Target, a catechol 2,3-dioxygenase-like lactoylglutathione lyase family enzyme from Actinomycetota: MTLEVAMDMALTGFHHIKLPVSDLALSRDWYERVLGLAVHLEFVEEGTLMGVALKDPSGTVELALRCDPARAAALAGFDPIALCVPGRAELAAWHGRLEELGEPHGGIVTGAVGHVLVGLHDPDGIEIRLYSPHPQPGQGSEQQEPRP

Starting minibinder, 86 residues: LPPVLRRLSPAERAAYLEVAGQRPTRAEFEAFLHRLFKERAAARGGTRDYRVRIVPKAYPGPRLTDAQLLDLLDFLLSWEHSVPDR

Predicted starting complex, target first:
Amino acid sequence: MTLEVAMDMALTGFHHIKLPVSDLALSRDWYERVLGLAVHLEFVEEGTLMGVALKDPSGTVELALRCDPARAAALAGFDPIALCVPGRAELAAWHGRLEELGEPHGGIVTGAVGHVLVGLHDPDGIEIRLYSPHPQPGQGSEQQEPRP
Amino acid sequence: LPPVLRRLSPAERAAYLEVAGQRPTRAEFEAFLHRLFKERAAARGGTRDYRVRIVPKAYPGPRLTDAQLLDLLDFLLSWEHSVPDR
């Protein structure tokens, strides 16, 4: 069956991201403590807690964790997601929070697309990146590069 | 019709609408979800006991809103597909 042409073919964002974890209690604590997320659903299968869903305080980011040790081991060292922060000041605040917590990370790297906090790994070694896109530096600023 | 309700059978949808019309508490909706998923597992020959706990701090107040019910159902039907039937 061919779908009728609809104006609403657009994708509007992520509903949620699901990550596998090897130790649900440990990872739940890490995401709550390090990323400031809060659990809003717990999934119990045959009397065993097998998953949780977490949201950030604004409800904009939704992350699900599922106990699946084999898939978690397969993703170790991979960087499957990057979370946006509002701006450079907020990225610096996140950096300071990680320093205060003593959480290992690789610091903030500046590139063509913005500033990124790299090297933050969850308990399974899955890398979570935090991004602040470049503002338009110098747009409308006092200093303009001369032209002939 | 909200798109998530199309993922329910006519009997399941009628049961959902009856519960939703009562403006359920977290516990009442958890009970509906437990029955829904148990009946689905049984229809596929399974006996899986799948339960959801709706965290009170995340859903404050004595009763759930219609929007909260639809959001919960949408997420939980997606989660249920990733869980074995046994």

The site lies mostly on the target's β-strands. The binder's first strand and its flanking loops form backbone hydrogen bonds with target His40, Glu42, Val44 and Glu46. Its fourth helix covers the neighbouring surface, where the target's hydrophobic Leu41, Phe43, Ala53 and Ala64 lie beside its polar His15, His16, Lys18 and Glu62.

All structures and binding effects described here are computed, not measured.

## Step 1: Phe75→Arg

Phe75→Arg, in the fourth helix, leaves predicted affinity about the same. The phenylalanine rests against target His15, His16, Leu41, Phe43, Ala53 and Glu62. Arginine gives up part of that packing, reaches target His40 and forms a salt bridge with Glu62, but sits near the positive Lys55. These gains and losses may cancel. Phe75 stays.

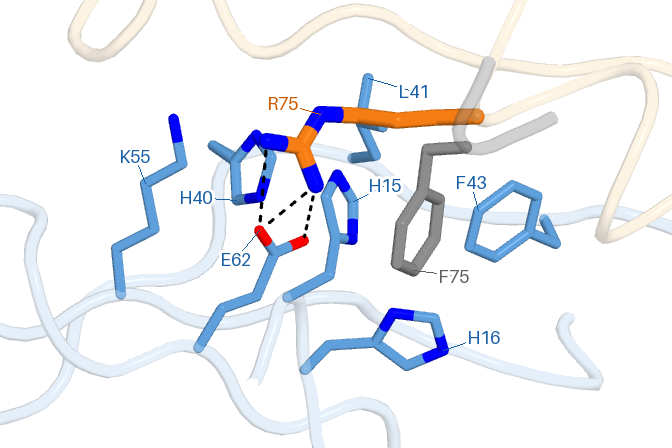
Phe75→Arg, with the old side chain gray, the new one orange, and target residues including Lys55 and Glu62 blue. Each close-up shows one of several predicted models, with close polar atoms joined by dashes; the text counts only contacts that most of the models share.

## Step 2: Leu72→Ile

Computed binding goes up with Leu72→Ile, in the same helix. Both isomers touch target Leu41, but binder Val52 now meets it too, and binder Asp71 gains a salt bridge with target Lys55. The differently branched side chain may let its neighbours settle more favorably. Ile72 enters the working design.

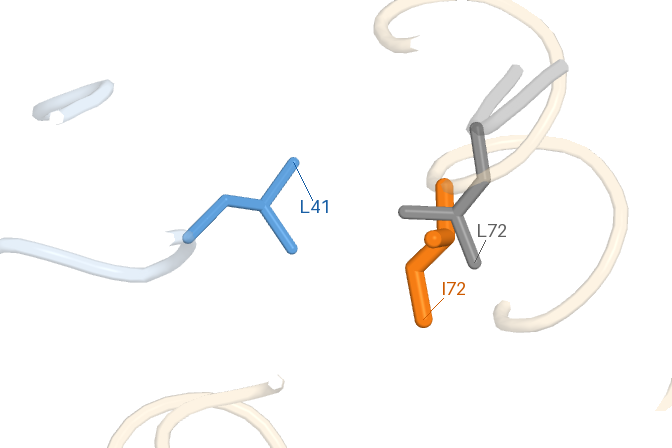
Leu72→Ile beside target Leu41.

## Step 3: Val55→Met

Val55→Met, in the loop after the binder's strand, is predicted to diminish binding. Methionine keeps valine's contacts with target Val39, His40 and Glu42, including the backbone hydrogen bond to His40. Binder Arg48 loses its packing against target Glu46, but the local contacts do not explain the decline. Valine is retained.

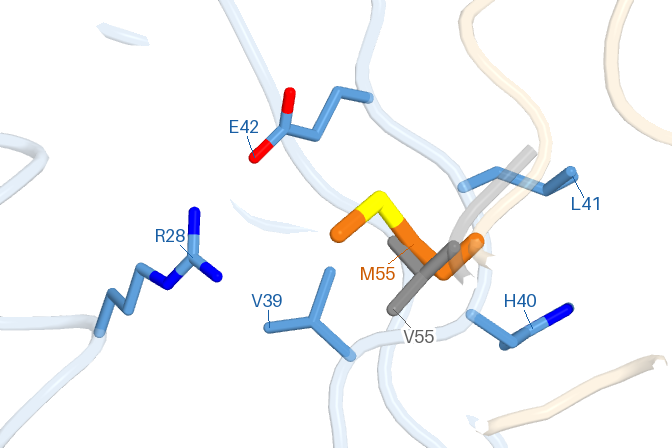
Val55→Met with target Val39, His40 and Glu42.

## Step 4: Phe75→Pro

With Phe75→Pro, computed binding holds roughly level. Proline only grazes target His15, His40, Leu41 and Glu62, while binder Val55 takes over a contact with target Leu41 from binder Val52. Losing a large ring and putting proline in a helix would usually be costly, so the tolerance is unexplained. The replacement is not kept.

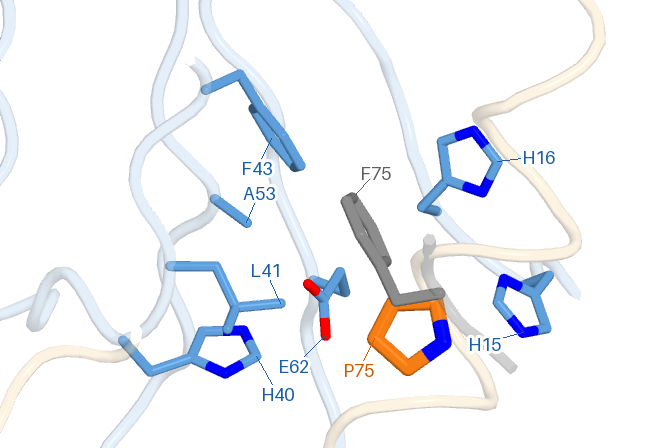
Phe75→Pro among target His15, His40, Leu41 and Glu62.

## Step 5: Tyr59→Leu

Predicted affinity decreases with the loop replacement Tyr59→Leu. Tyrosine both lies against target His40 and hydrogen-bonds to it, whereas leucine finds no lasting contact. It probably lacks the reach, and its side chain cannot form that bond. Tyr59 remains.

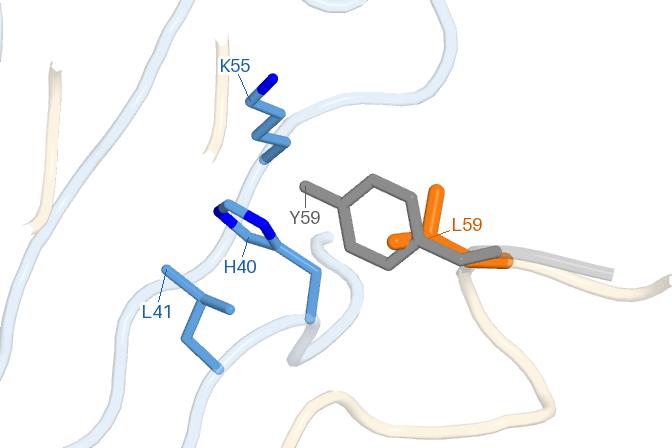
Tyr59→Leu near target His40, Leu41 and Lys55.

## Step 6: Phe75→Tyr

Phe75→Tyr makes little difference to predicted affinity. The ring keeps all of phenylalanine's partners and adds target His40, while binder Arg48 loses its packing with target Glu46. The new hydroxyl gains no hydrogen bond to the target, which may limit its value. The working design is unchanged.

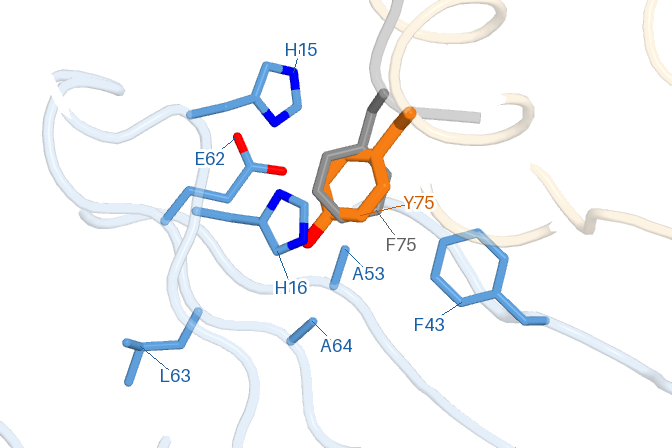
Phe75→Tyr with target His15, His16, Phe43 and Glu62.

## Step 7: Trp79→Leu

Computed binding goes down with Trp79→Leu, further along the helix. Tryptophan spans target Lys18, Phe43, Gly51, Ala64 and Arg66; leucine reaches only His16 and Phe43. New contacts from binder Arg53 and Val55 apparently cannot make up for the broad indole surface, and Trp79 stays.

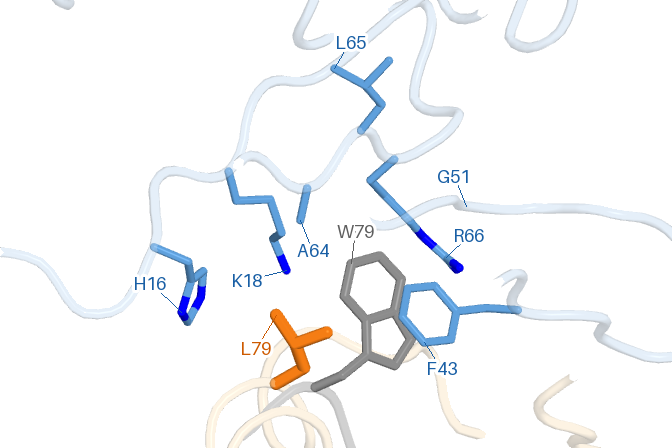
Trp79→Leu facing target His16, Lys18, Phe43 and Arg66.

## Step 8: Phe75→Trp

Phe75→Trp is predicted to boost binding. Tryptophan preserves the old contacts, extends to target His40 and Ala64, and hydrogen-bonds to Glu62. A larger ring carrying a hydrogen-bond donor plausibly suits this hydrophobic patch with its acidic edge.

Elsewhere, binder Tyr59 reaches target Leu41, while binder Val55 and Trp79 shed some packing. Binder Asp71 loses its salt bridge and lies near the similarly charged target Glu62. Trp75 is carried forward alongside Ile72.

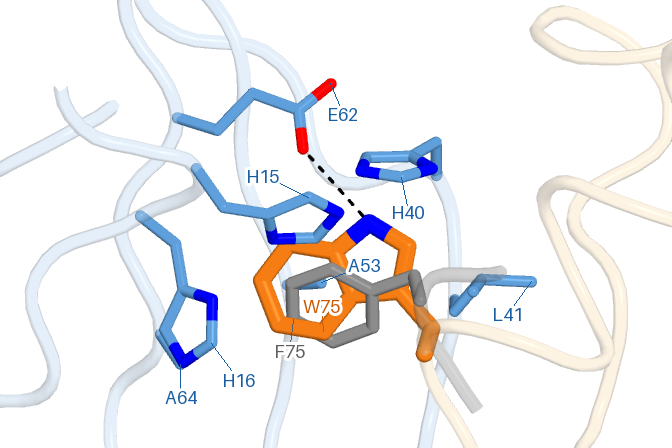
Phe75→Trp among target His40, Leu41, Glu62 and Ala64.

## Step 9: Val55→Met

In the design carrying Trp75, Val55→Met leaves computed binding essentially unchanged. Valine here touches only target Val39 and His40; methionine keeps the backbone bond and adds target Glu42, against which binder Arg53 also now packs. That may offset whatever it cost in step 3. Val55 remains.

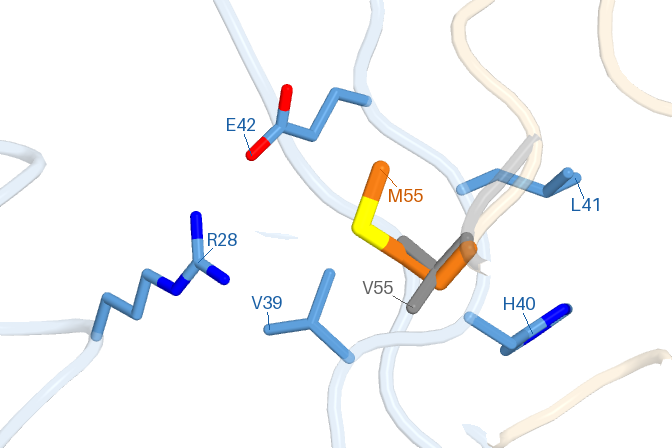
Val55→Met alongside target Val39, His40, Leu41 and Glu42.

## Step 10: Arg53→Tyr

Predicted affinity stays level with Arg53→Tyr, in the binder's strand. The salt bridge to target Glu42 disappears, but the backbone hydrogen bond to that residue and the packing against target Val44 survive. This suggests that the charge pair contributes little. Arginine is retained.

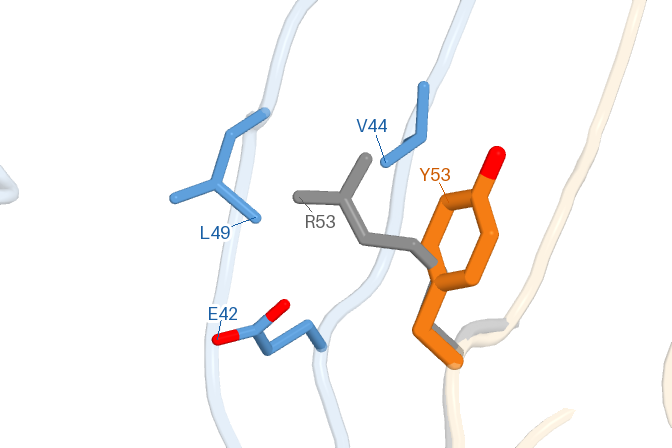
Arg53→Tyr beside target Glu42, Val44 and Leu49.

## Step 11: Pro84→Ala

Pro84→Ala, in the binder's tail, has no appreciable effect on computed binding. Proline merely brushes target Arg66 and alanine has no stable partner, so there seems little to lose. Pro84 stays.

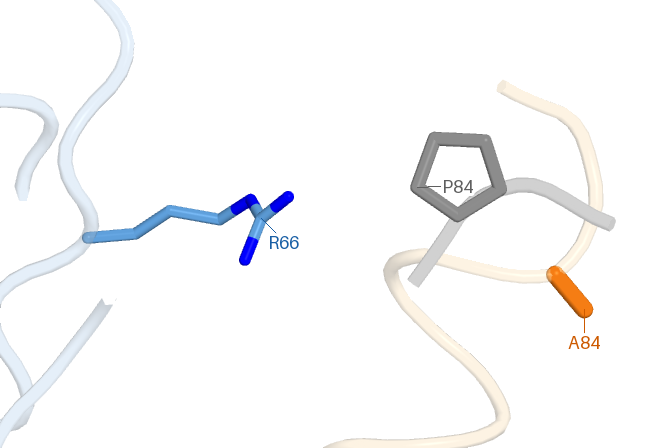
Pro84→Ala near target Arg66.

## Step 12: Ile72→Gln

After Ile72→Gln, predicted affinity is much the same. Glutamine still lies against target Leu41, perhaps through its methylene groups. Binder Tyr50 and Val55 gain packing as Tyr59, Trp75 and Leu76 lose some. The position thus appears not to require a branched, wholly hydrophobic side chain. The working design keeps Ile72.

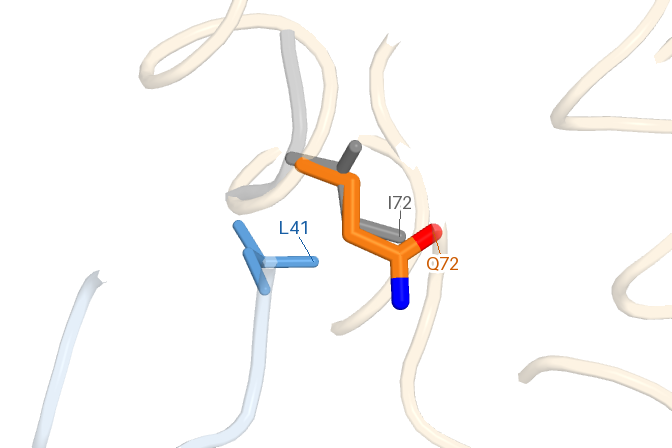
Ile72→Gln against target Leu41.

## Step 13: Arg51→Phe

Predicted affinity decreases sharply with Arg51→Phe, in the binder's strand. Arginine pairs with target Val44 through a backbone hydrogen bond, while the variant cannot be placed reliably on the target. Phenylalanine could in principle make the same bond, so the contacts do not explain the drop; a disturbed strand or the loss of positive charge near an acidic stretch of the target is possible. Arg51 is kept.

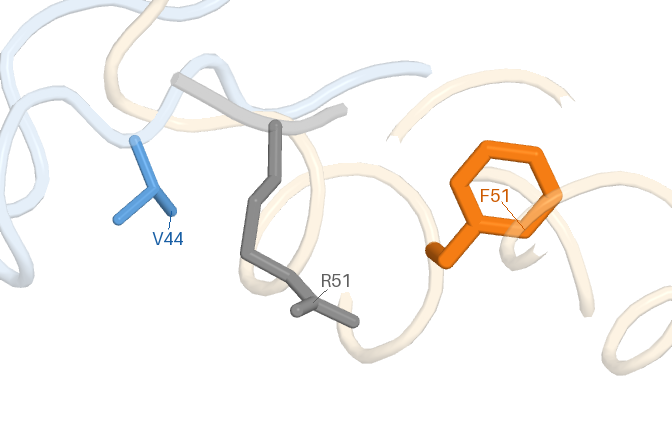
Arg51→Phe near target Val44, with the variant laid onto the earlier design's pose.

## Step 14: Tyr59→Leu

Tyr59→Leu, now with Trp75 present, is again predicted to diminish binding. Leucine loses tyrosine's hydrogen bond to target His40 and its packing against both His40 and Leu41. Binder Trp75 also loses touch with that histidine. The repeated result supports a specific role for Tyr59, which stays.

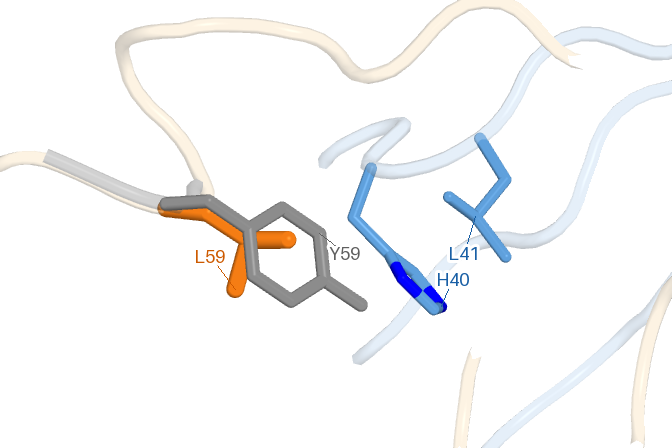
Tyr59→Leu with target His40 and Leu41.

## Step 15: Leu76→Ala

Predicted affinity increases with Leu76→Ala, in the fourth helix. Leucine touches target Phe43, whereas alanine makes no persistent contact. Binder Tyr50 now packs against that phenylalanine, binder Asp74 packs against target His15, and binder Ser82 switches its hydrogen bond from target Lys18 to Arg66. Removing bulk may let the helix and strand seat better. Ala76 joins the working design.

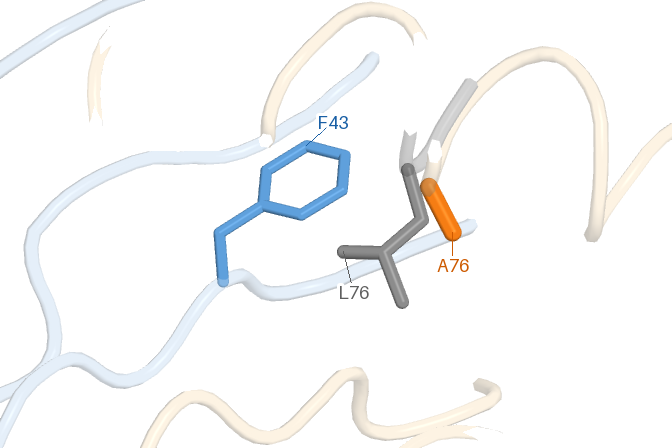
Leu76→Ala beside target Phe43.

## Step 16: Arg48→Lys

Computed binding hardly moves with Arg48→Lys, in the loop before the strand. Both positive side chains only skim target Glu46. Binder Arg86 gains a salt bridge to that glutamate, perhaps balancing the loss of contacts from binder Trp79 to target Met50 and from binder Ser82 to target Arg66. Arg48 remains.

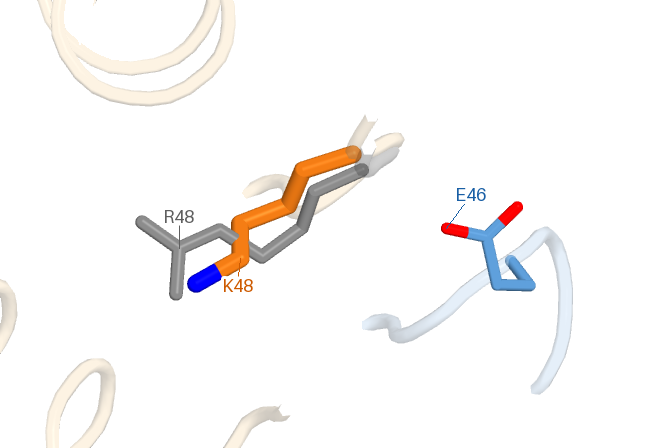
Arg48→Lys near target Glu46.

## The resulting design

The best design carries Leu72→Ile/Phe75→Trp/Leu76→Ala. Its predicted affinity increases greatly over the start, and its interface is modelled with confidence.

Final sequence: LPPVLRRLSPAERAAYLEVAGQRPTRAEFEAFLHRLFKERAAARGGTRDYRVRIVPKAYPGPRLTDAQLLDILDWALSWEHSVPDR

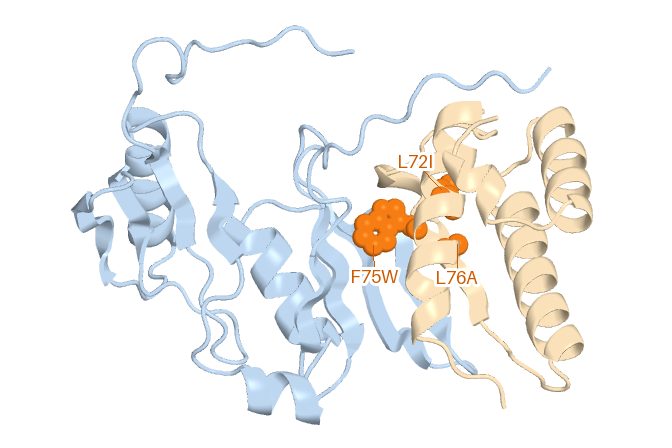
The final complex, with the target pale blue, the binder pale orange and the side chains of Leu72→Ile/Phe75→Trp/Leu76→Ala as orange spheres.

## What this target wants

The predictions favor a binder whose residues 49, 51, 53 and 55 pair through their backbones with target Glu46, Val44, Glu42 and His40. Along this stretch, they favor arginine over phenylalanine at 51 by a wide margin, while 53 accepts arginine or tyrosine. Valine is the safer choice at 55, where methionine is neutral or harmful depending on context.

Binder aromatics appear to carry much of the remaining interface: Tyr59 bonds to target His40, Trp79 spreads across target Phe43 and its neighbours, and Trp75 covers the hydrophobic patch while bonding to target Glu62. Position 75 tolerates very different side chains, but of those tried only tryptophan raises computed binding.

Around these rings, the predictions favor isoleucine at binder position 72, with glutamine comparable, and a small alanine at 76. Peripheral positions 48 and 84 are indifferent to the replacements tried. For predicted affinity, the main things to avoid are leucine at 59 or 79 and, above all, phenylalanine at 51.